# Shaping a nanobody against ImpM

An arginine projects from a helix at one side of this binding site, a long, charged side chain near a stretch of leucines, alanines and prolines. It belongs to the target, the type VI secretion system protein ImpM from Burkholderiaceae.

Target sequence: MNAREQIDAGFYGKVRTHGDFVGRGLSDAFVRRWDAWLQRGLLAARTRYPDDWLDRYLAMPVWRFSACASVADECACTGVLMPGIDAVGRYFPFAIARRIDGEPRGGASPWHDEACALALSTLAPSFSLKAFEARLAALSARPFGCVACDSGSAWWTERGAPHRHDGALDADLFLHLLDDAA

Starting nanobody: EVKLVESGGGLVQPGGSLRLSCAASGGFSDITLDGWYRQTPGKQRDLVADILSSGSTNYGDSVKGRFTISRDNTKNTVYLQMNSLKPEDTAVYYCARLDLGTRNPLQGVKEYWGQGTQVTVSS

Co-folded model of the target and the binder:
Amino acid sequence: MNAREQIDAGFYGKVRTHGDFVGRGLSDAFVRRWDAWLQRGLLAARTRYPDDWLDRYLAMPVWRFSACASVADECACTGVLMPGIDAVGRYFPFAIARRIDGEPRGGASPWHDEACALALSTLAPSFSLKAFEARLAALSARPFGCVACDSGSAWWTERGAPHRHDGALDADLFLHLLDDAA
Amino acid sequence: EVKLVESGGGLVQPGGSLRLSCAASGGFSDITLDGWYRQTPGKQRDLVADILSSGSTNYGDSVKGRFTISRDNTKNTVYLQMNSLKPEDTAVYYCARLDLGTRNPLQGVKEYWGQGTQVTVSS
């Protein structure tokens, strides 16, 4: 049952219905690394683009990603990242992610398209976290493939070639995700 | 400019069936989440079922096994087949569309609603 032991997808970030971070289904290690990376990334964006960092953040598309083991989590993982906002207007990205047994492989897949749609649904005025979690559970049961990453992470949208980033998730990666929005 | 027009509501006896349709016109997106919600007086709208443009479906617990949501992409229409209807299914049913085809998530996700259609299940 190796390939059939599905590791449920989880989420972390800010959504319009809550005044603080929401998250479920991701390891503590993932959340700590991910949160730290994005906090540093947002700070770097404000420093690098003091006059227009927010315009760039608002223009950021939903990024699909895969990350090798020890980059975002102990195991490899894949998911989506998008700009998020909480109930009081504070910005922080929202992510859906799932653990991979082994290495990322199989190429881009419909799983990521559905994950993007689900992440985008958190921005609807009628958004319900309860309904979102039900849809996320259904998504977790589906097979997936993802873009390979050799020694870091890979990031892609519906357009262009995937961006490969060597090593740890860092501020330069986050700045790239903002700059490539155009 | 997106318009959603519901049809198919009405009065039906317990155990009966109805088919609701939601025809969308106006602007089109390749990526949508379409759904049916229902509301009784004094209560919030509850999700009945939804369907992604990819075909993936989700159902509220009280309707699983009795209701089926489907989509005809050539007609840009979403259907709700309601079987084994119960008095508890009596409500105004609304269709809704989330347009998810935006490049700019925080500025571009749009939500559209139909005007609602009454479904009454009564002896």

All structures and outcomes here are computed predictions, untested by experiment. Numbering runs sequentially along each chain rather than by an antibody scheme.

At the start, the binder's CDR2 loop meets that arginine, R135, and target E114. CDR3 covers the nonpolar surface around target L120 and L123. Each candidate is made from and compared with the template, the best design so far. Substitutions are always in the binder and carry forward only where stated.

## D50W

What happens when tryptophan replaces an aspartate in CDR2?

Prediction: The candidate is predicted to bind far more weakly. D50 forms a salt bridge with target R135, which a bulky, neutral ring cannot reproduce. That loss is a plausible cause, though the candidate cannot be placed reliably.

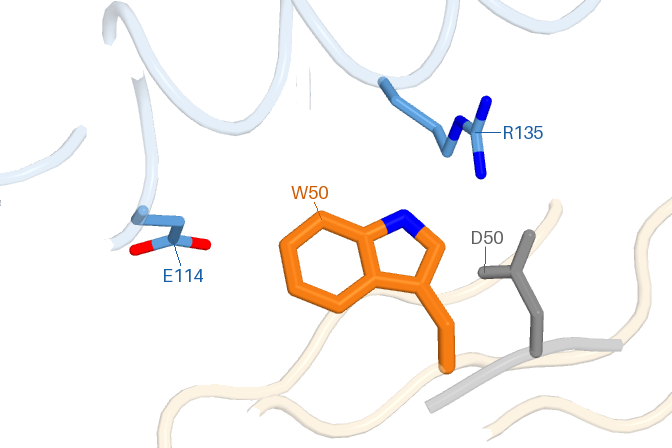
D50W near target E114 and R135, with the old side chain gray, the new one orange and target residues blue. Here and below, any dashes link polar atoms that lie close in one sampled model; a bond that most other predictions lack is treated as absent in the text.

## R103E+N104I+V109M+E111K

How does CDR3 respond to two charge reversals and two nonpolar replacements?

Prediction: It leaves the nanobody predicted to bind far more weakly, with no dependable pose. In the template, R103 lies near target R159, N104 grazes L58 and A59, V109 rests against L120 and L123, and E111 hydrogen-bonds to S126. No single substitution can be blamed.

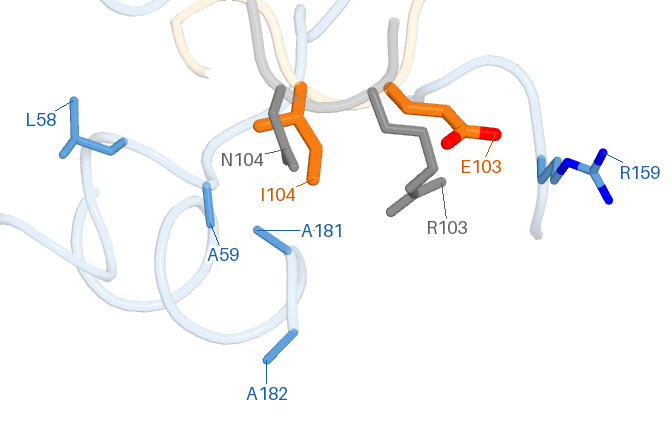
R103E+N104I with target L58, A59 and R159.

## L106P

What does proline do in place of this CDR3 leucine?

Prediction: This version is expected to bind far more weakly. L106 nestles among target Y57, L58, P83, G84, I85, Y91 and L123. Proline is shorter and constrains the backbone, so it probably cannot fill this hydrophobic pocket; no convincing complex emerges.

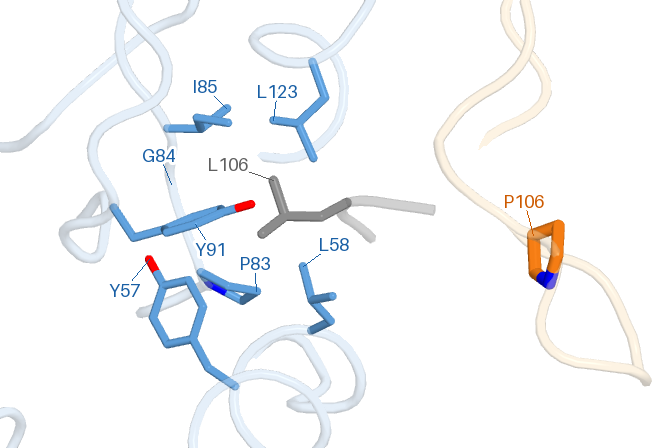
L106P laid onto the template's pose, among target Y57, L58, P83, Y91 and L123.

## N58V

How does valine compare with asparagine in CDR2?

Prediction: The candidate is predicted to bind more tightly and becomes the template. V58 keeps the contact with target R135 and adds A134, suggesting that a nonpolar group suits the alanine and the arginine's hydrocarbon stem. Binder S54 gains a hydrogen bond to target E114, while D50 loses its packing against R135.

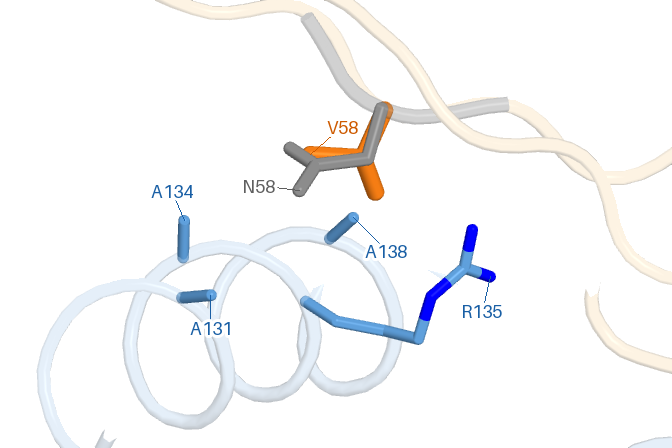
N58V beside target A131, A134 and R135.

## L100I

Does moving a side-chain branch in CDR3 matter?

Prediction: With isoleucine, the nanobody is predicted to bind more weakly. Both isomers touch target A117 and L120, but binder L106 loses contact with target Y91. Branching next to the backbone may nudge the loop.

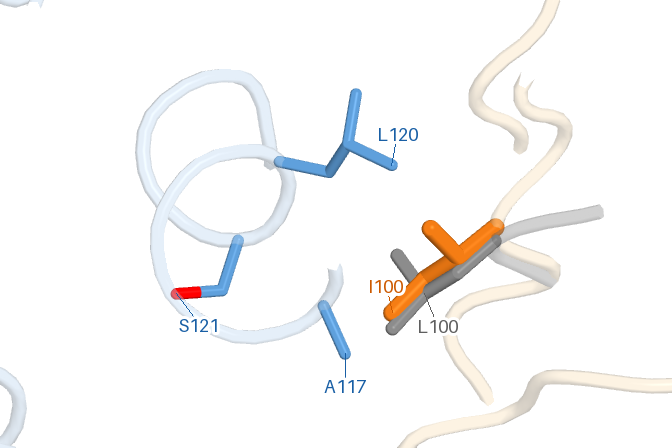
L100I facing target A117, L120 and S121.

## N104G

What follows from removing a CDR3 side chain?

Prediction: The glycine candidate is expected to bind more weakly. Either residue only skims the target near L58 and A59, yet binder V58 loses target A134, V109 loses L120, and E111 loses its hydrogen bond to the S126 backbone. Added flexibility may loosen the wider fit.

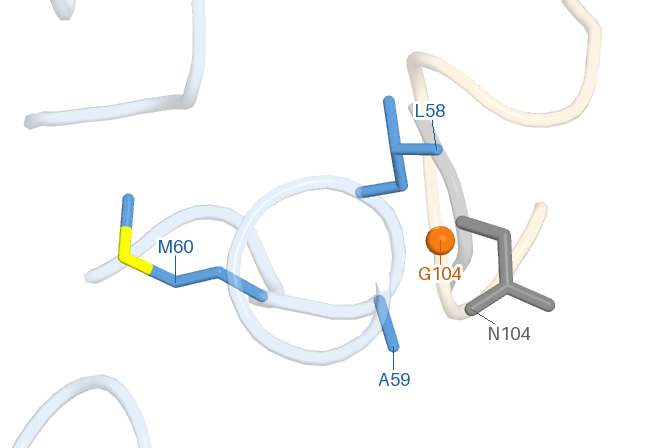
N104G near target L58, A59 and M60.

## L33Q+I51W+N104Y+E111R

What if all three CDRs change together?

Prediction: The combination is predicted to bind far more weakly, and its placement is uncertain. Binder L33, I51 and N104 hardly reach the target, whereas E111 engages target P125 and S126. Reversing that charge may contribute, as may disturbing the nanobody's own packing.

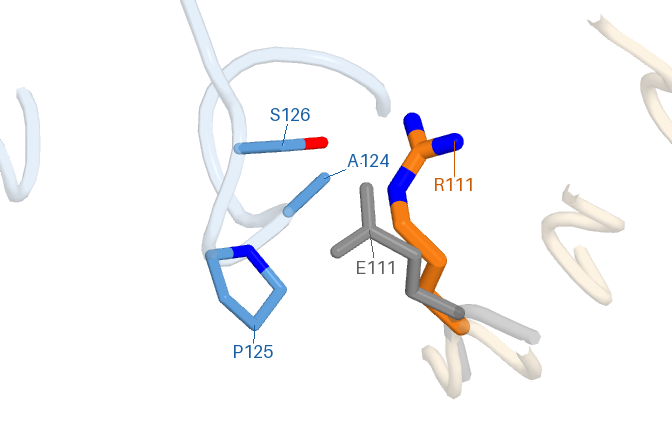
E111R beside target A124, P125 and S126.

## R103S

How does a small, neutral serine compare with this CDR3 arginine?

Prediction: The candidate is predicted to bind about as tightly, so the template stays. Serine removes a positive charge near target R159 but only brushes P61, which the arginine leans against. The two effects may cancel.

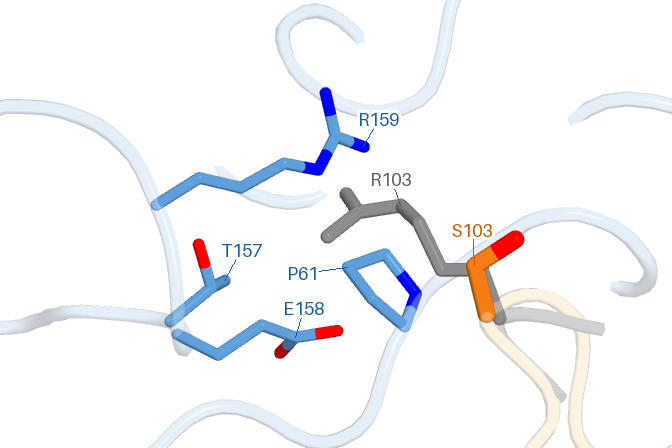
R103S with target P61, E158 and R159.

## L98V

What comes of shortening this CDR3 leucine?

Prediction: The nanobody is predicted to bind far more tightly, and V98 joins the template. Valine keeps target A124 and gives up S121. In CDR2, S56 now meets target R135, and V58 trades A134 for A131. A smaller side chain may let the binder settle differently, though these contacts hardly explain so large a gain.

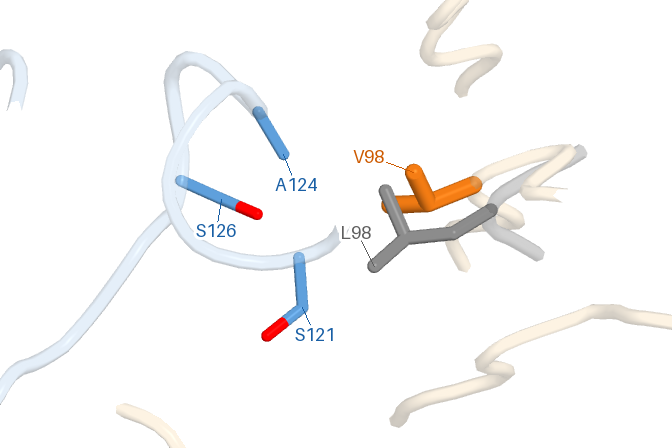
L98V near target S121, A124 and S126.

## L100F

What does an aromatic ring do at this CDR3 position?

Prediction: Computed binding is essentially unchanged, and the template stands. F100 keeps target L120 and S121, leaves A117, and reaches L123 and A124. Binder I31 and D50 gain contacts while S54, V109 and E111 lose some, perhaps an even trade.

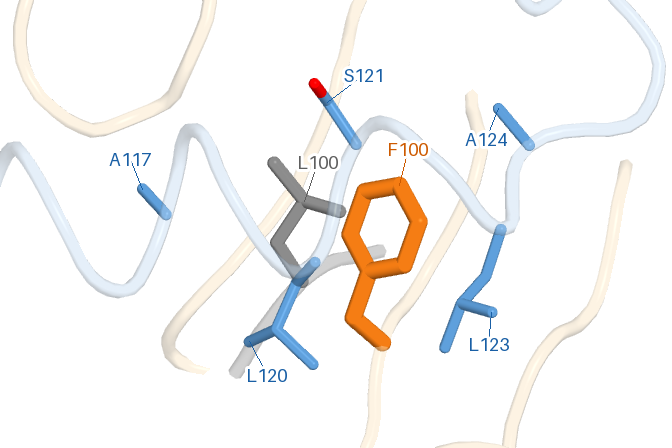
L100F among target A117, L120, S121, L123 and A124.

## V58G+L100F+N104D+L106D

How does that ring fare alongside a glycine and two aspartates?

Prediction: This candidate is predicted to bind far more weakly, in a different pose. G58 leaves target A131 and R135, F100 moves to L58 and L123, and neither aspartate holds a steady contact. A charge at binder position 106 probably suits the hydrophobic pocket poorly, but its effect is not isolated.

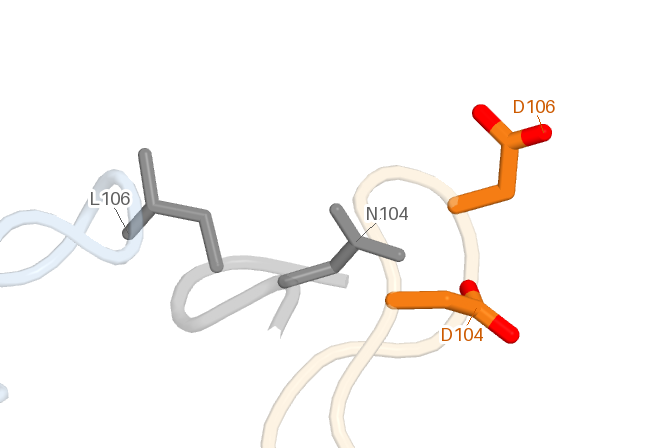
L106D+N104D with the old binder laid onto the new pose and no target residue close enough to draw.

## I31V+S54T+L100F+R103S

What if conservative CDR1 and CDR2 substitutions accompany the phenylalanine and serine?

Prediction: The resulting nanobody is predicted to bind more tightly, and all four enter the template. V31 settles against target A117 and L120, T54 swaps a hydrogen bond to E114 for packing, and F100 extends to L123 and A124. S103 hydrogen-bonds to target R159, replacing a like-charge encounter. Binder T102 also pairs its backbone with that of target V62, although E111 loses its hydrogen bonds to S126. L100F and R103S each make little difference alone, so the gain may come from the other two or from the combination.

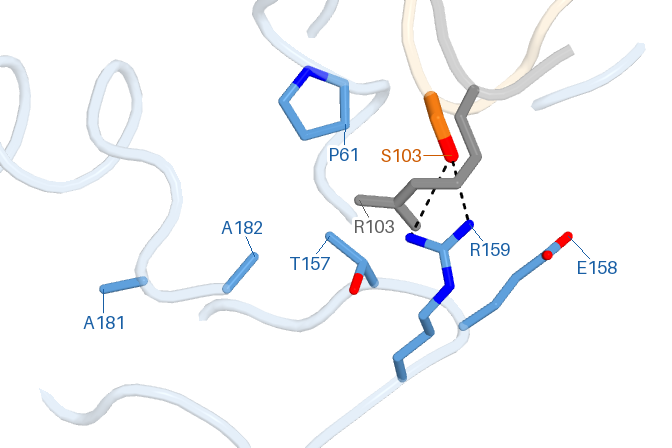
R103S near target P61, E158 and R159.

## L52Y+T54N+F100W+S103W

What is the effect of three larger aromatics and an asparagine?

Prediction: The candidate is expected to bind far more weakly. In a shifted pose, Y52 loses target R135, N54 leaves E114, and W100 loses S121, L123 and A124. W103 spreads across the target's nonpolar surface from P61 to L123, but the added bulk may displace the rest of the binder.

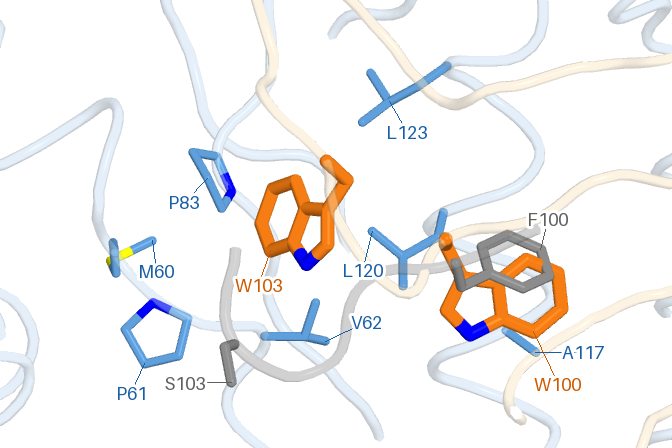
S103W+F100W near target P61, P83 and L120, with the old binder laid onto the new pose.

## T102L

How does leucine compare with threonine in CDR3?

Prediction: The two are predicted to bind about equally, so T102 stays. L102 preserves the backbone hydrogen bond with target V62 and adds packing against V62, C116, L120 and E158. The contacts do not explain why this brings no gain.

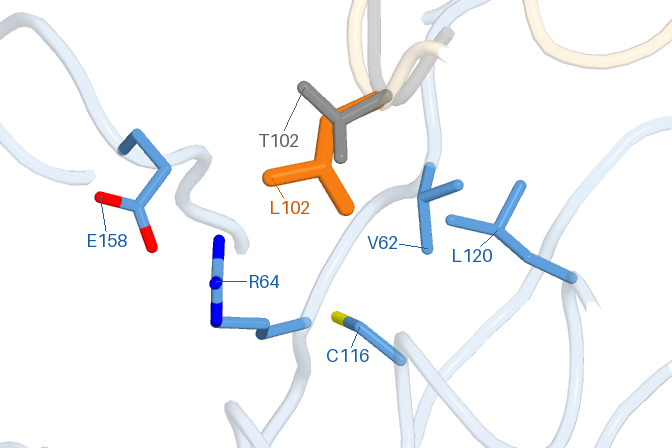
T102L among target V62, C116, L120 and E158.

## L52E+T57Q+T102R+S103F

What happens when CDR2 and CDR3 both acquire charge and bulk?

Prediction: This version is predicted to bind far more weakly and has no trustworthy pose. In the template, L52 touches target A117 and R135, T57 grazes R135, T102 bonds to V62, and S103 to R159. Phenylalanine lacks serine's hydroxyl and glutamate is a poor nonpolar partner, but the cause remains unresolved.

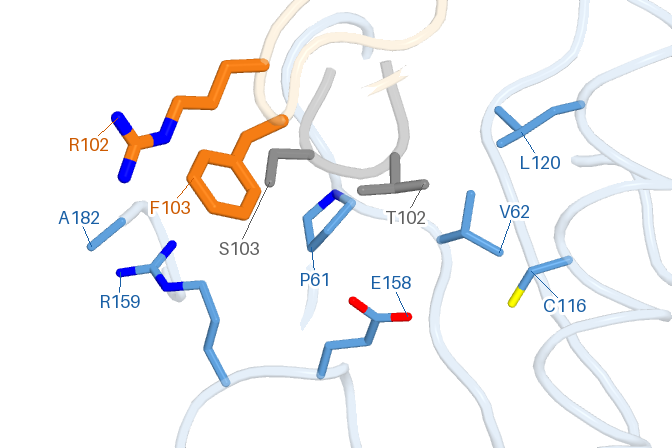
S103F+T102R near target V62, E158 and R159.

## L33I+F100Y+L106V+E111Y

How do two tyrosines and two leucine replacements work together?

Prediction: The nanobody is predicted to bind far more weakly. I33 reaches target S121, and Y100 and Y111 hydrogen-bond to the target backbone at L120 and L123. However, V106 retains only P83 and L123 from its pocket, and T102 loses its bond to target V62. The new polar contacts may not compensate for an underfilled pocket.

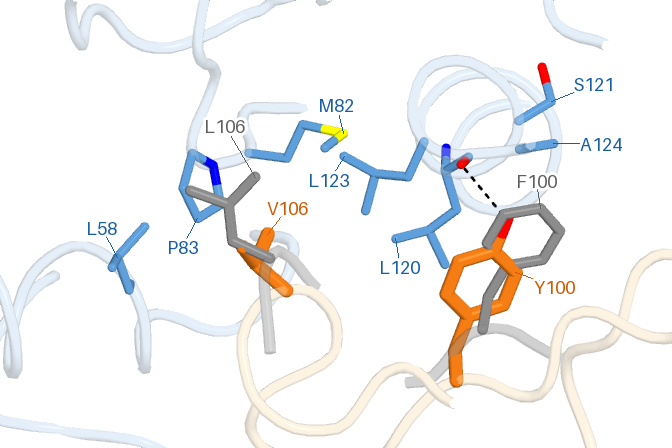
L106V+F100Y with target L58, P83, L120 and L123.

## L33M+D50Q+S56Y+P105W

What results from neutralizing an aspartate while adding a methionine and two aromatics?

Prediction: The candidate is expected to bind far more weakly, with no reliable placement. In the template, L33 is peripheral, D50 and S56 hold target R135, and P105 sits against P61, P83 and L120. Losing the salt bridge or crowding either patch could be responsible.

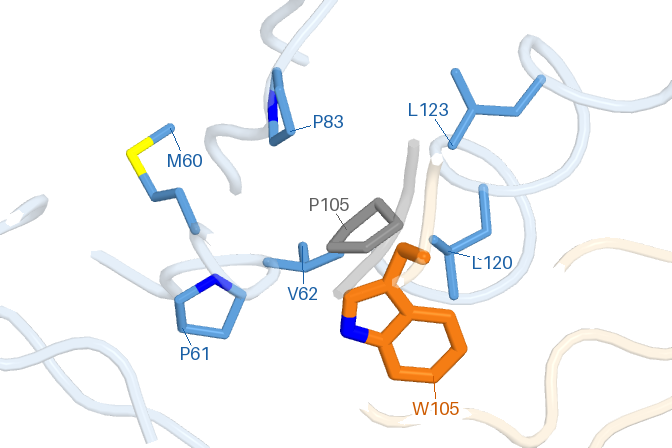
P105W near target P61, P83 and L120.

## What ImpM wants from a binder

The best design carries I31V+S54T+N58V+L98V+L100F+R103S. It is predicted to bind far more tightly than the starting nanobody, with a confidently modelled interface.

Final sequence: EVKLVESGGGLVQPGGSLRLSCAASGGFSDVTLDGWYRQTPGKQRDLVADILSTGSTVYGDSVKGRFTISRDNTKNTVYLQMNSLKPEDTAVYYCARVDFGTSNPLQGVKEYWGQGTQVTVSS

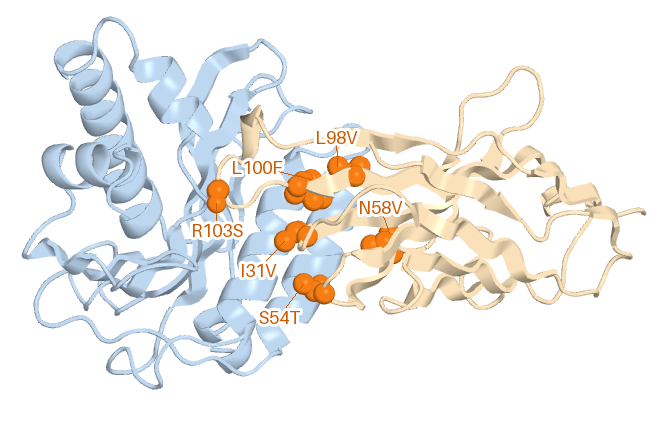
The final complex, with the target pale blue, the binder pale orange and side chains that differ from the start as orange spheres.

The predictions favor two anchors on the binder: leucine at 106, filling the pocket around target Y57, P83 and L123, and aspartate at 50, pairing with target R135. Binder L52, S56 and V58 surround that arginine with packing and hydrogen bonds.

Along target A117 to P125, they favor nonpolar coverage, with compact valine at binder position 98 and leucine or phenylalanine at 100, accompanied in the best design by V31 and P105. Threonine or leucine at 102 preserves the backbone bond to target V62, and serine at 103 can hydrogen-bond to target R159.

They disfavor tryptophan at 50, isoleucine at 100, glycine at 104 and proline at 106. Combinations that shrink or charge position 106, make 111 positive or add several large aromatics also fare poorly, though their individual substitutions cannot be judged separately.